Mutating a nanobody against an ester cyclase from Actinomycetes

Target sequence: MKQPNGVAQIGEFRRAVPDYDVVHEDFVVGEDRVAVRNTVSGTHQGAFLGFEPTGRRITMRTLDIHQVRDGRIVATWHLEDYGGLLAQLSAPAGAAVPGAWA

Starting nanobody, numbered sequentially like the target: QVQLVESGGGLVQAGGSLRLSCAASGSTFSGNFMGWYRQAPGKERELVAAITSNGLTNYADSVKGRFTISRDNAKNTVYLQMNSLKPEDTAVYYCNFFRLSPFVPPDDADGYWGKGTPVTVSS

All structures and binding outcomes here are computer predictions, not measurements.

Round 1. What is the predicted effect of the nanobody mutation Asn54→Leu on binding? Result: Negative. In CDR2, Asn54 hydrogen-bonds to the backbone of target His24. Leucine's side chain cannot do this, which may be why the model finds no reliable pose. The starting design remains the running best.

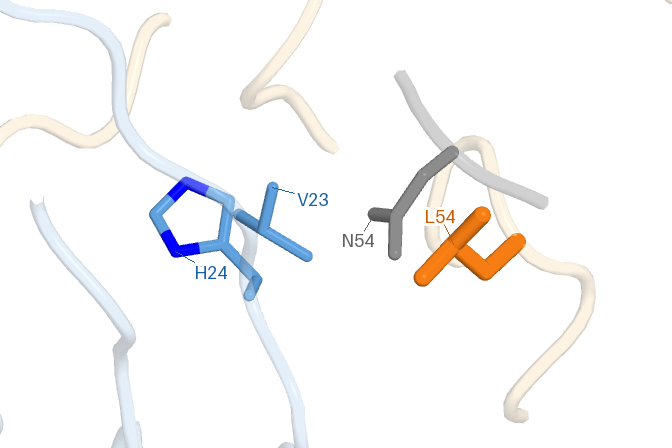
Asn54→Leu near target Val23 and His24, with the old side chain gray, the new one orange and target residues blue. Throughout, dashed lines are the polar contacts of just the one model drawn; a bond that most other predictions lack is treated as absent in the text.

Round 2. True or false: Phe98→Leu makes the nanobody a weaker predicted binder. Result: False, it becomes stronger. In CDR3, Phe98 touches target Gly71 and Ile73, while leucine also reaches Val68 and Arg72. Binder Tyr37 and Asn96 now meet target Gly71, although some contacts elsewhere lapse. An aliphatic chain seems to fit here better than a rigid ring, and this variant becomes the running best.

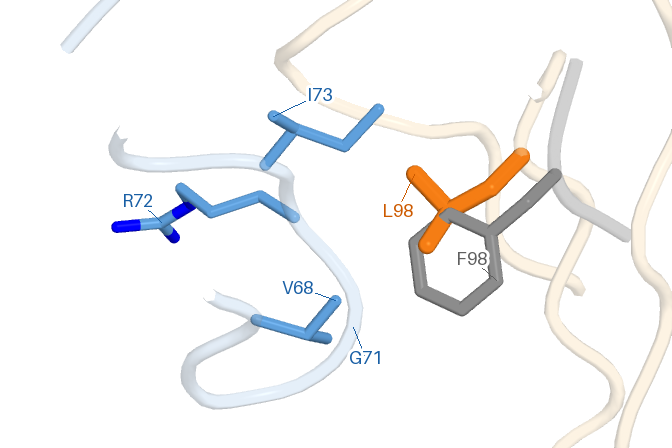
Phe98→Leu beside target Val68, Gly71, Arg72 and Ile73.

Round 3. Might the Phe33→Met/Leu56→Ser/Pro102→Ser/Asp107→Ser variant be expected to bind more poorly? Result: Yes, much poorer binding is expected. In the running best, Phe33 and Leu56 rest on target Phe27, Pro102 meets target Val22 and Thr62, and Asp107 has no lasting contact. The variant cannot be placed with confidence, and no single mutation can be blamed.

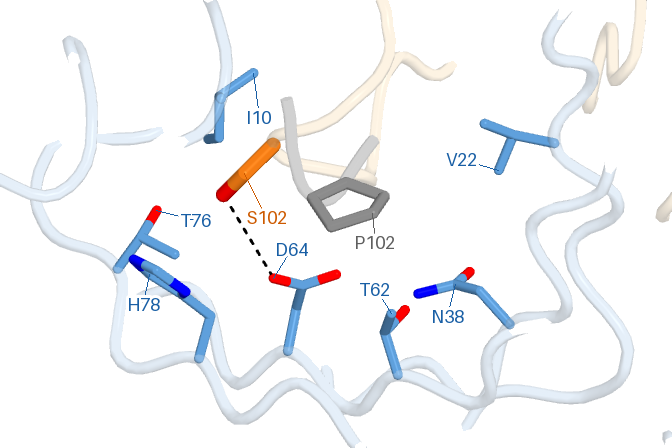
Pro102→Ser near target Ile10, Val22, Thr62 and His78.

Round 4. What is the predicted effect of Pro102→Thr? Result: Strongly negative. Proline's contacts with target Val22 and Thr62 give way to an uncertain pose. Its ring restricts the backbone, so it may hold CDR3 in a shape that threonine cannot maintain.

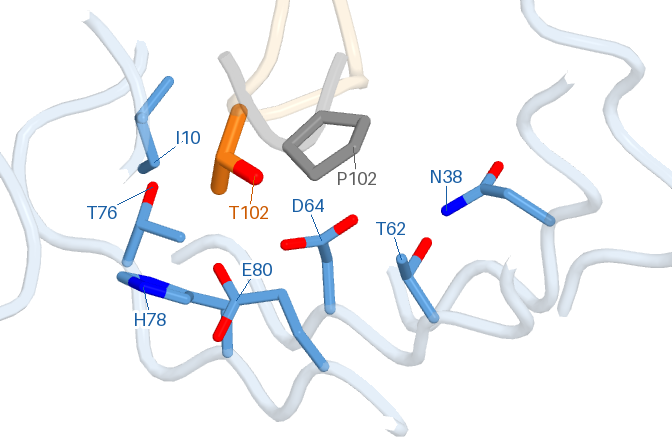
Pro102→Thr near target Ile10, Thr62, Asp64 and His78.

Round 5. True or false: Asn54→Tyr weakens predicted binding. Result: True, by a large margin. Asn54 lies against target His24 and hydrogen-bonds to its backbone, whereas the tyrosine variant has no dependable pose. Given the leucine result too, this site appears to prefer a small polar side chain.

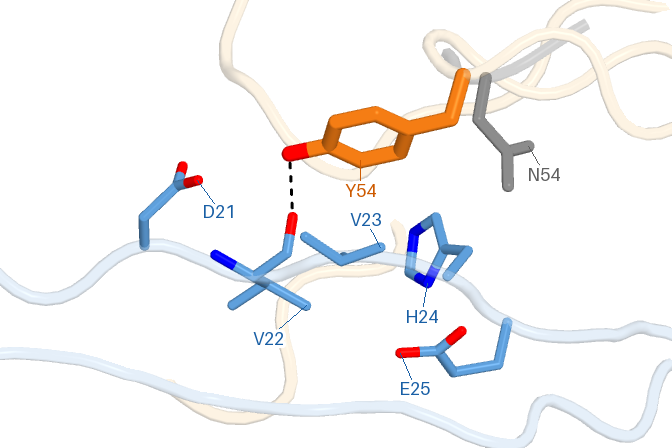
Asn54→Tyr near target Val22, Val23, His24 and Glu25.

Round 6. Might Pro102→Ser alone be expected to bind more poorly? Result: Yes, far more poorly. As with threonine, a convincing pose is lost where proline had met target Val22 and Thr62. This mutation could account for round 3 by itself, though that does not clear its companions.

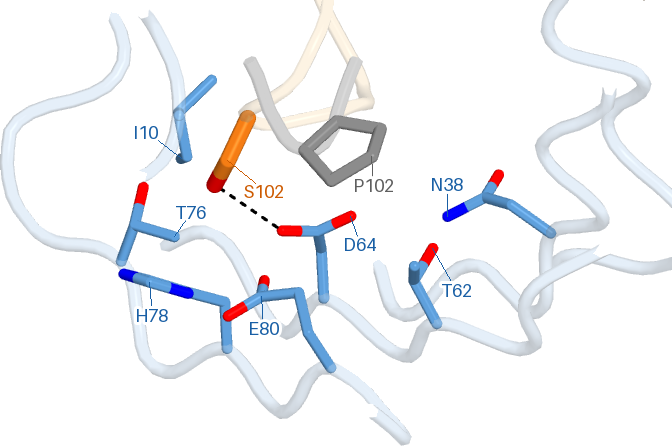
Pro102→Ser near target Ile10, Asn38, Thr62 and His78.

Round 7. What does Thr57→Ala do to predicted binding? Result: It improves it. Neither residue at this CDR2 position keeps steady contact with the target, so the contacts do not explain the gain. Ala57 joins Leu98 in the running best.

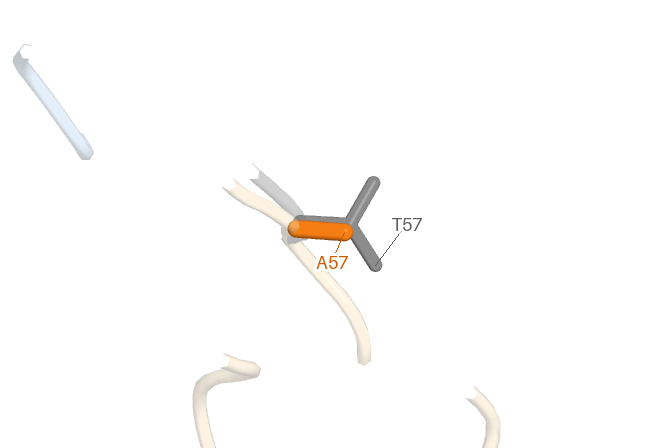
Thr57→Ala, with the old binder laid onto the new pose and no target residue close enough to draw.

Round 8. True or false: Thr52→Ile makes a weaker predicted binder. Result: True, it becomes weaker. In CDR2, threonine touches target Phe27, and isoleucine adds His24 and Asp26. However, the pose shifts: binder Phe33 moves from target Val29 to Phe27 and Val34, while binder Phe29 and Tyr37 lose target His24 and Asp70, respectively. The extra local packing apparently does not repay the rearrangement in this background, so Thr52 stays.

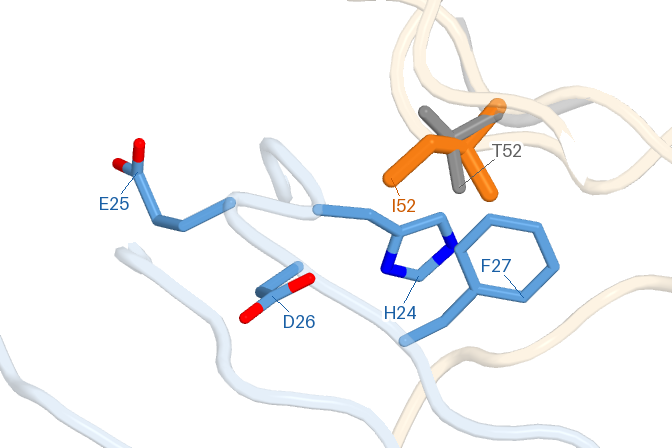
Thr52→Ile beside target His24, Asp26 and Phe27, with the old binder laid onto the new pose.

Round 9. With Ala57 in place, might Pro102→Thr be expected to bind more poorly? Result: Yes, much poorer binding is predicted. Proline here touches only target Val22, yet replacing it again leaves the pose unresolved. That fits a role in shaping the loop.

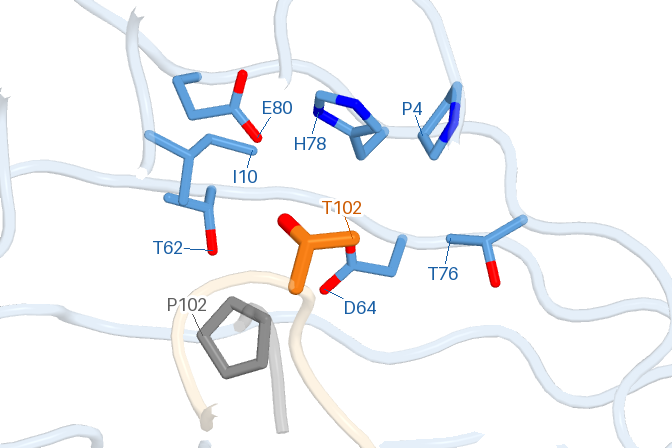
Pro102→Thr near target Pro4, Ile10, Thr62 and His78.

Round 10. What is the predicted effect of Ser30→Arg/Asn54→Gln/Leu100→Ile/Asp110→Gly? Result: Strongly negative. In a shifted pose, Arg30 hydrogen-bonds to the backbone of target Tyr20, where serine had bonded to His24. Gln54 leaves target Phe27 for backbone bonds to Val22 and His24. Ile100 keeps target His66 and bonds to His24, but loses leucine's packing against Phe27, Val34 and Val36. Gly110 gives up a marginal contact. Lost hydrophobic packing may outweigh the new bonds, but the mutations cannot be separated.

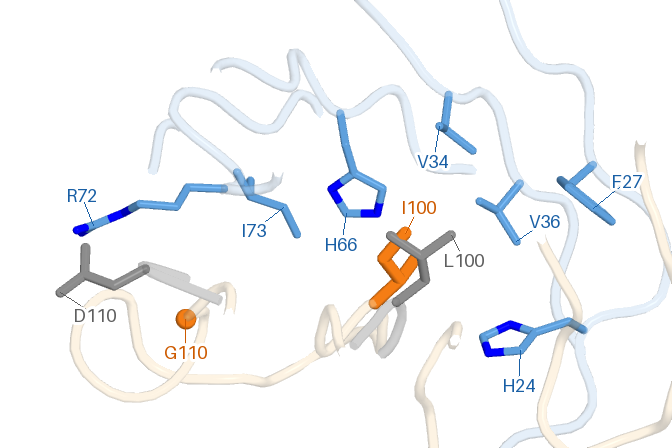
Leu100→Ile/Asp110→Gly near target His24, Phe27, Val36, His66 and Arg72.

Round 11. True or false: Gly31→Ala weakens predicted binding. Result: True. The backbone of Gly31, in CDR1, hydrogen-bonds to target His24. Alanine sits against target Val22 instead, and binder Phe29 also loses His24. Even a methyl group may disturb the loop's close approach.

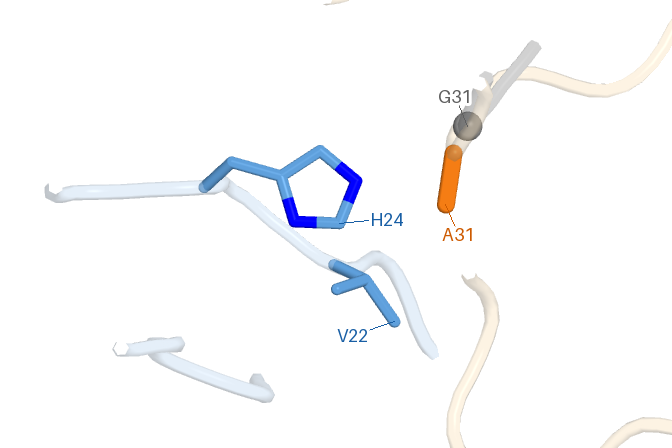
Gly31→Ala beside target Val22 and His24, with the old binder laid onto the new pose.

Round 12. Might Leu56→Ile/Pro102→Met/Phe103→Leu/Asp110→Asn be expected to bind more poorly? Result: Yes, far more poorly. Phe103 nestles among target Ile10, Phe13, Arg14, Tyr20 and Val40. In the shifted pose, Leu103 keeps only Ile10 of these and turns toward Gly6, Thr76 and His78. Met102 trades target Val22 for Ile10 and His78, Ile56 merely grazes the strand around target Phe27, and Asn110 has no stable partner. Vacating the phenylalanine's pocket is a plausible cause, but it is not tested alone.

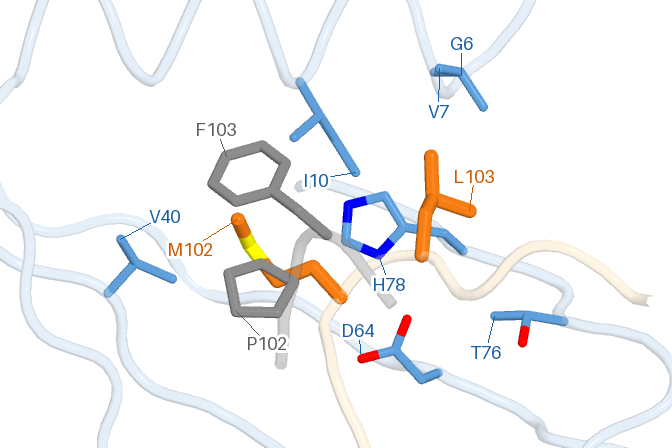
Phe103→Leu/Pro102→Met near target Gly6, Ile10, Val40 and His78, with the old binder laid onto the new pose.

Round 13. What is the predicted effect of Leu56→Ser? Result: Negative. Leucine covers target Phe27 and Val29, which serine hardly reaches, and binder Leu100 also loses target Val36. A small polar residue probably leaves this hydrophobic patch poorly covered.

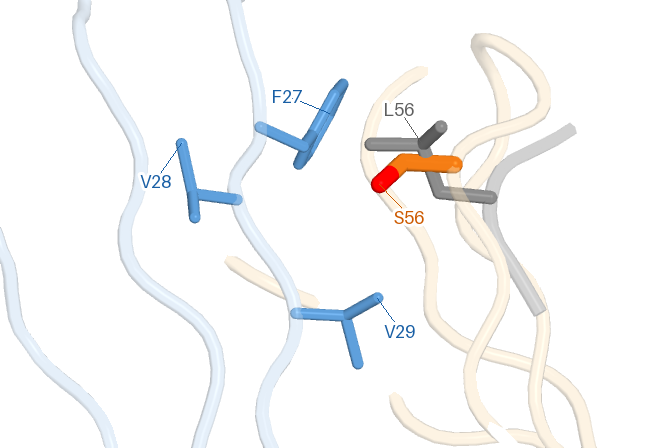
Leu56→Ser beside target Phe27, Val28 and Val29.

Round 14. True or false: Ser30→Phe/Phe33→Met/Thr52→Ile/Leu98→Met makes a weaker predicted binder. Result: False, it becomes stronger and is the new running best. Phe30 exchanges serine's hydrogen bond to target His24 for packing against Tyr20 and Asp21. Met33 moves from target Val29 to Phe27, Ile52 spans target His24, Asp26 and Phe27, and Met98 keeps leucine's partners. As the pose shifts, binder Gly31 and Asn54 bond to the backbones of target Val22 and Glu25, respectively. Ile52 was unfavorable alone, so it may need these companions or simply be outweighed by them.

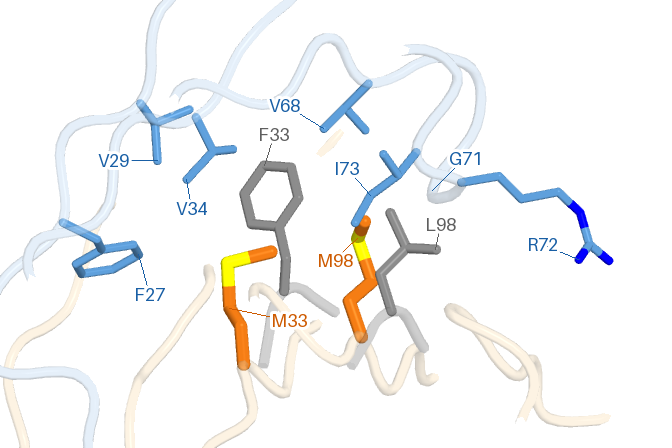
Leu98→Met/Phe33→Met near target Phe27, Val29, Val68 and Ile73.

Round 15. Might Leu56→Val/Leu100→Thr/Phe103→Val/Gly111→Asp be expected to bind more poorly? Result: Yes, a large loss is expected. Leu56 lies on target Asp26 and Phe27, Leu100 on target His24, Val36 and His66, and Phe103 in its pocket, while Gly111 only brushes the target. No trustworthy pose emerges. Shrinking several hydrophobic side chains probably contributes, though their shares are unknown.

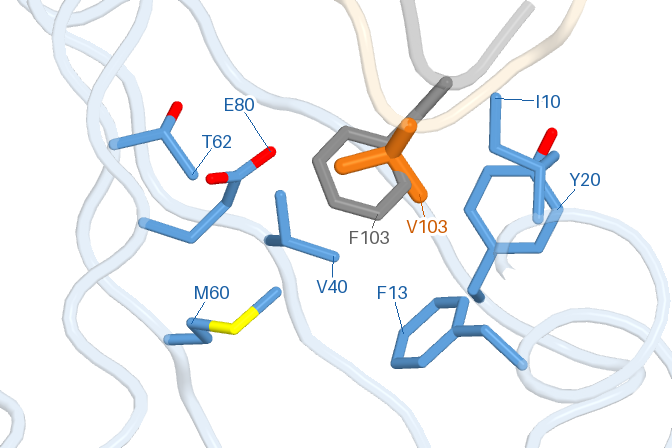
Phe103→Val near target Ile10, Phe13, Tyr20, Val40 and Met60.

Round 16. What is the predicted effect of Phe30→Ala/Ile52→Phe/Pro102→Val/Pro106→Val? Result: Strongly negative. The model cannot settle on a pose. Phe30 and Ile52 had supplied the packing seen in round 14, Pro102 had met target Ile10 and His78, and Pro106 had just skimmed target Arg14. Earlier rounds make the loss of Pro102 a suspect, without proving it responsible.

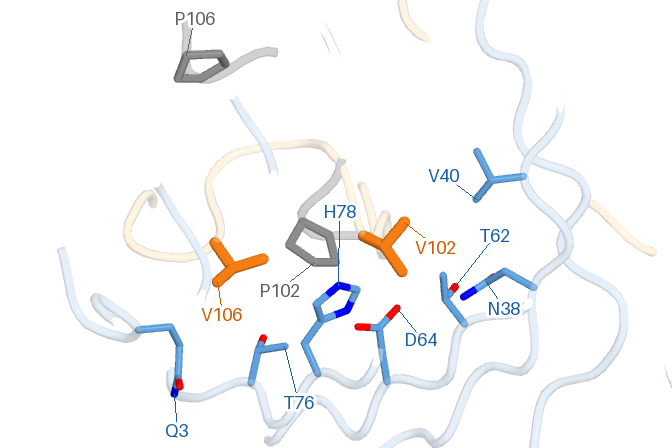
Pro102→Val/Pro106→Val near target Asn38, Val40, Thr62 and His78.

Round 17. True or false: reverting Met98→Leu weakens predicted binding. Result: True, and greatly. Leucine keeps target Val68, Arg72 and Ile73 but loses Gly71. Farther away, binder Phe30 leaves target Tyr20 and Asp21, and binder Gly31 loses its bond to target Val22. Although leucine beat phenylalanine earlier, the longer, more flexible methionine seems to support this pose better.

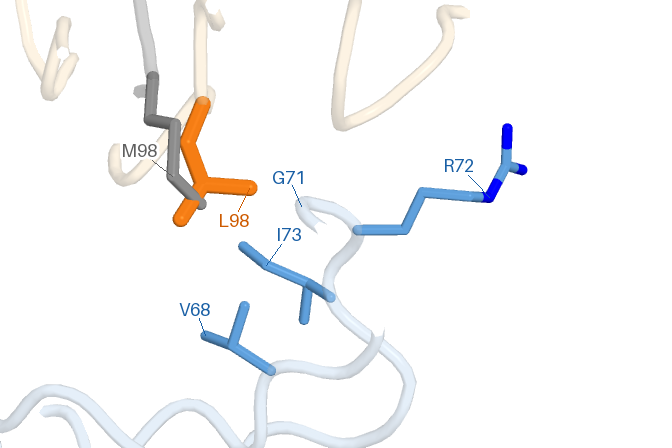
Met98→Leu beside target Val68, Gly71, Arg72 and Ile73.

Round 18. On the current running best, might Pro102→Thr be expected to bind more poorly? Result: Yes, poorer binding is expected. Threonine keeps proline's backbone bond to target Arg14 and its contact with His78, but swaps Ile10 for Thr76. Binder Arg45 also loses its salt bridge to target Asp70. The pose holds this time, yet proline still appears to position the loop better.

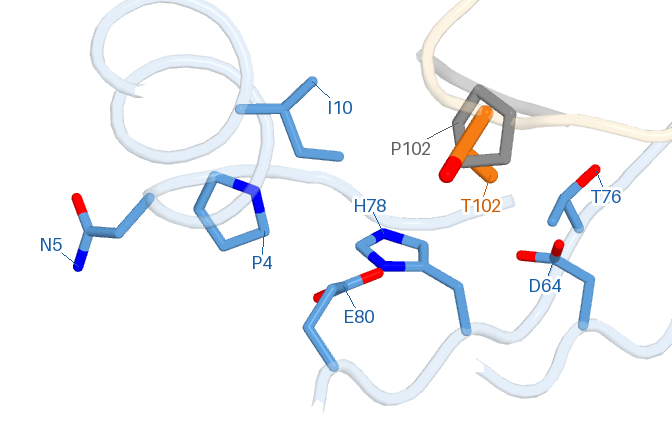
Pro102→Thr near target Ile10, Asp64, Thr76 and His78.

Round 19. What is the predicted effect of Asn32→His? Result: Strongly negative. In CDR1, Asn32 makes a backbone hydrogen bond to target His24, which histidine scarcely touches. Binder Tyr37 and Asp110 also lose target Gly71 and Ile73, respectively. Because the lost bond involves the backbone, the bulkier ring probably acts by displacing the loop.

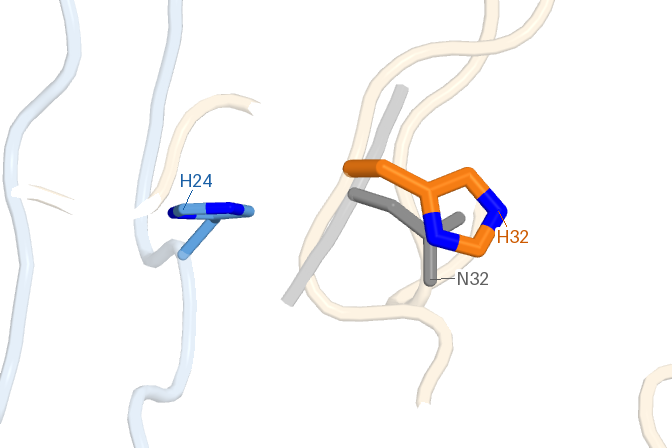
Asn32→His beside target His24.

The overall best is the round 14 design, carrying Ser30→Phe/Phe33→Met/Thr52→Ile/Thr57→Ala/Phe98→Met. It is predicted to bind far better than the starting nanobody, with moderate confidence in the modelled interface.

Final sequence: QVQLVESGGGLVQAGGSLRLSCAASGSTFFGNMMGWYRQAPGKERELVAAIISNGLANYADSVKGRFTISRDNAKNTVYLQMNSLKPEDTAVYYCNFMRLSPFVPPDDADGYWGKGTPVTVSS

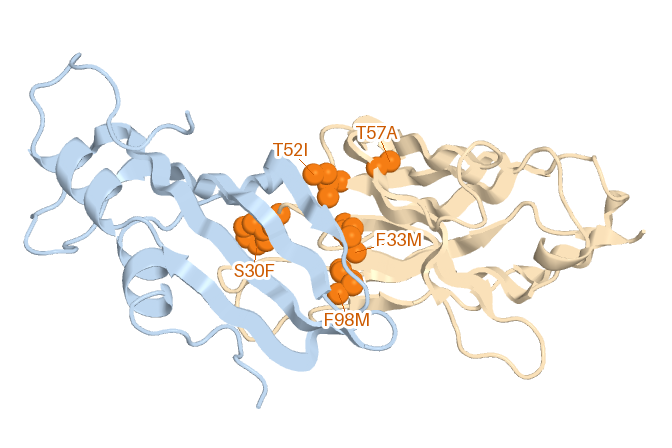
The whole final complex, with the target pale blue, the binder pale orange and side chains that differ from the start as orange spheres.

The predictions favor a binder whose CDR3 covers the target's hydrophobic patches: flexible Met98 against target Val68 and Gly71 to Ile73, Leu100 against target Val36 and His66, and rigid Pro102 beside aromatic Phe103, which sits among target Ile10, Phe13, Val40 and Met60. Around target Phe27, they favor nonpolar cover from binder Met33, Ile52 and Leu56. Along target Val22 to Glu25, they favor hydrogen bonds from compact residues, namely binder Gly31, Asn32 and Asn54, with Phe30 resting nearby on target Tyr20. Ala57 helps for reasons the contacts do not reveal.

The predictions argue against replacing Pro102, enlarging binder positions 31, 32 or 54, or putting a small polar residue at 56. The support for Phe30, Met33, Ile52, Leu100 and Phe103 is less direct, since it comes from combined mutations, and Ile52 is favored only together with the other round 14 changes.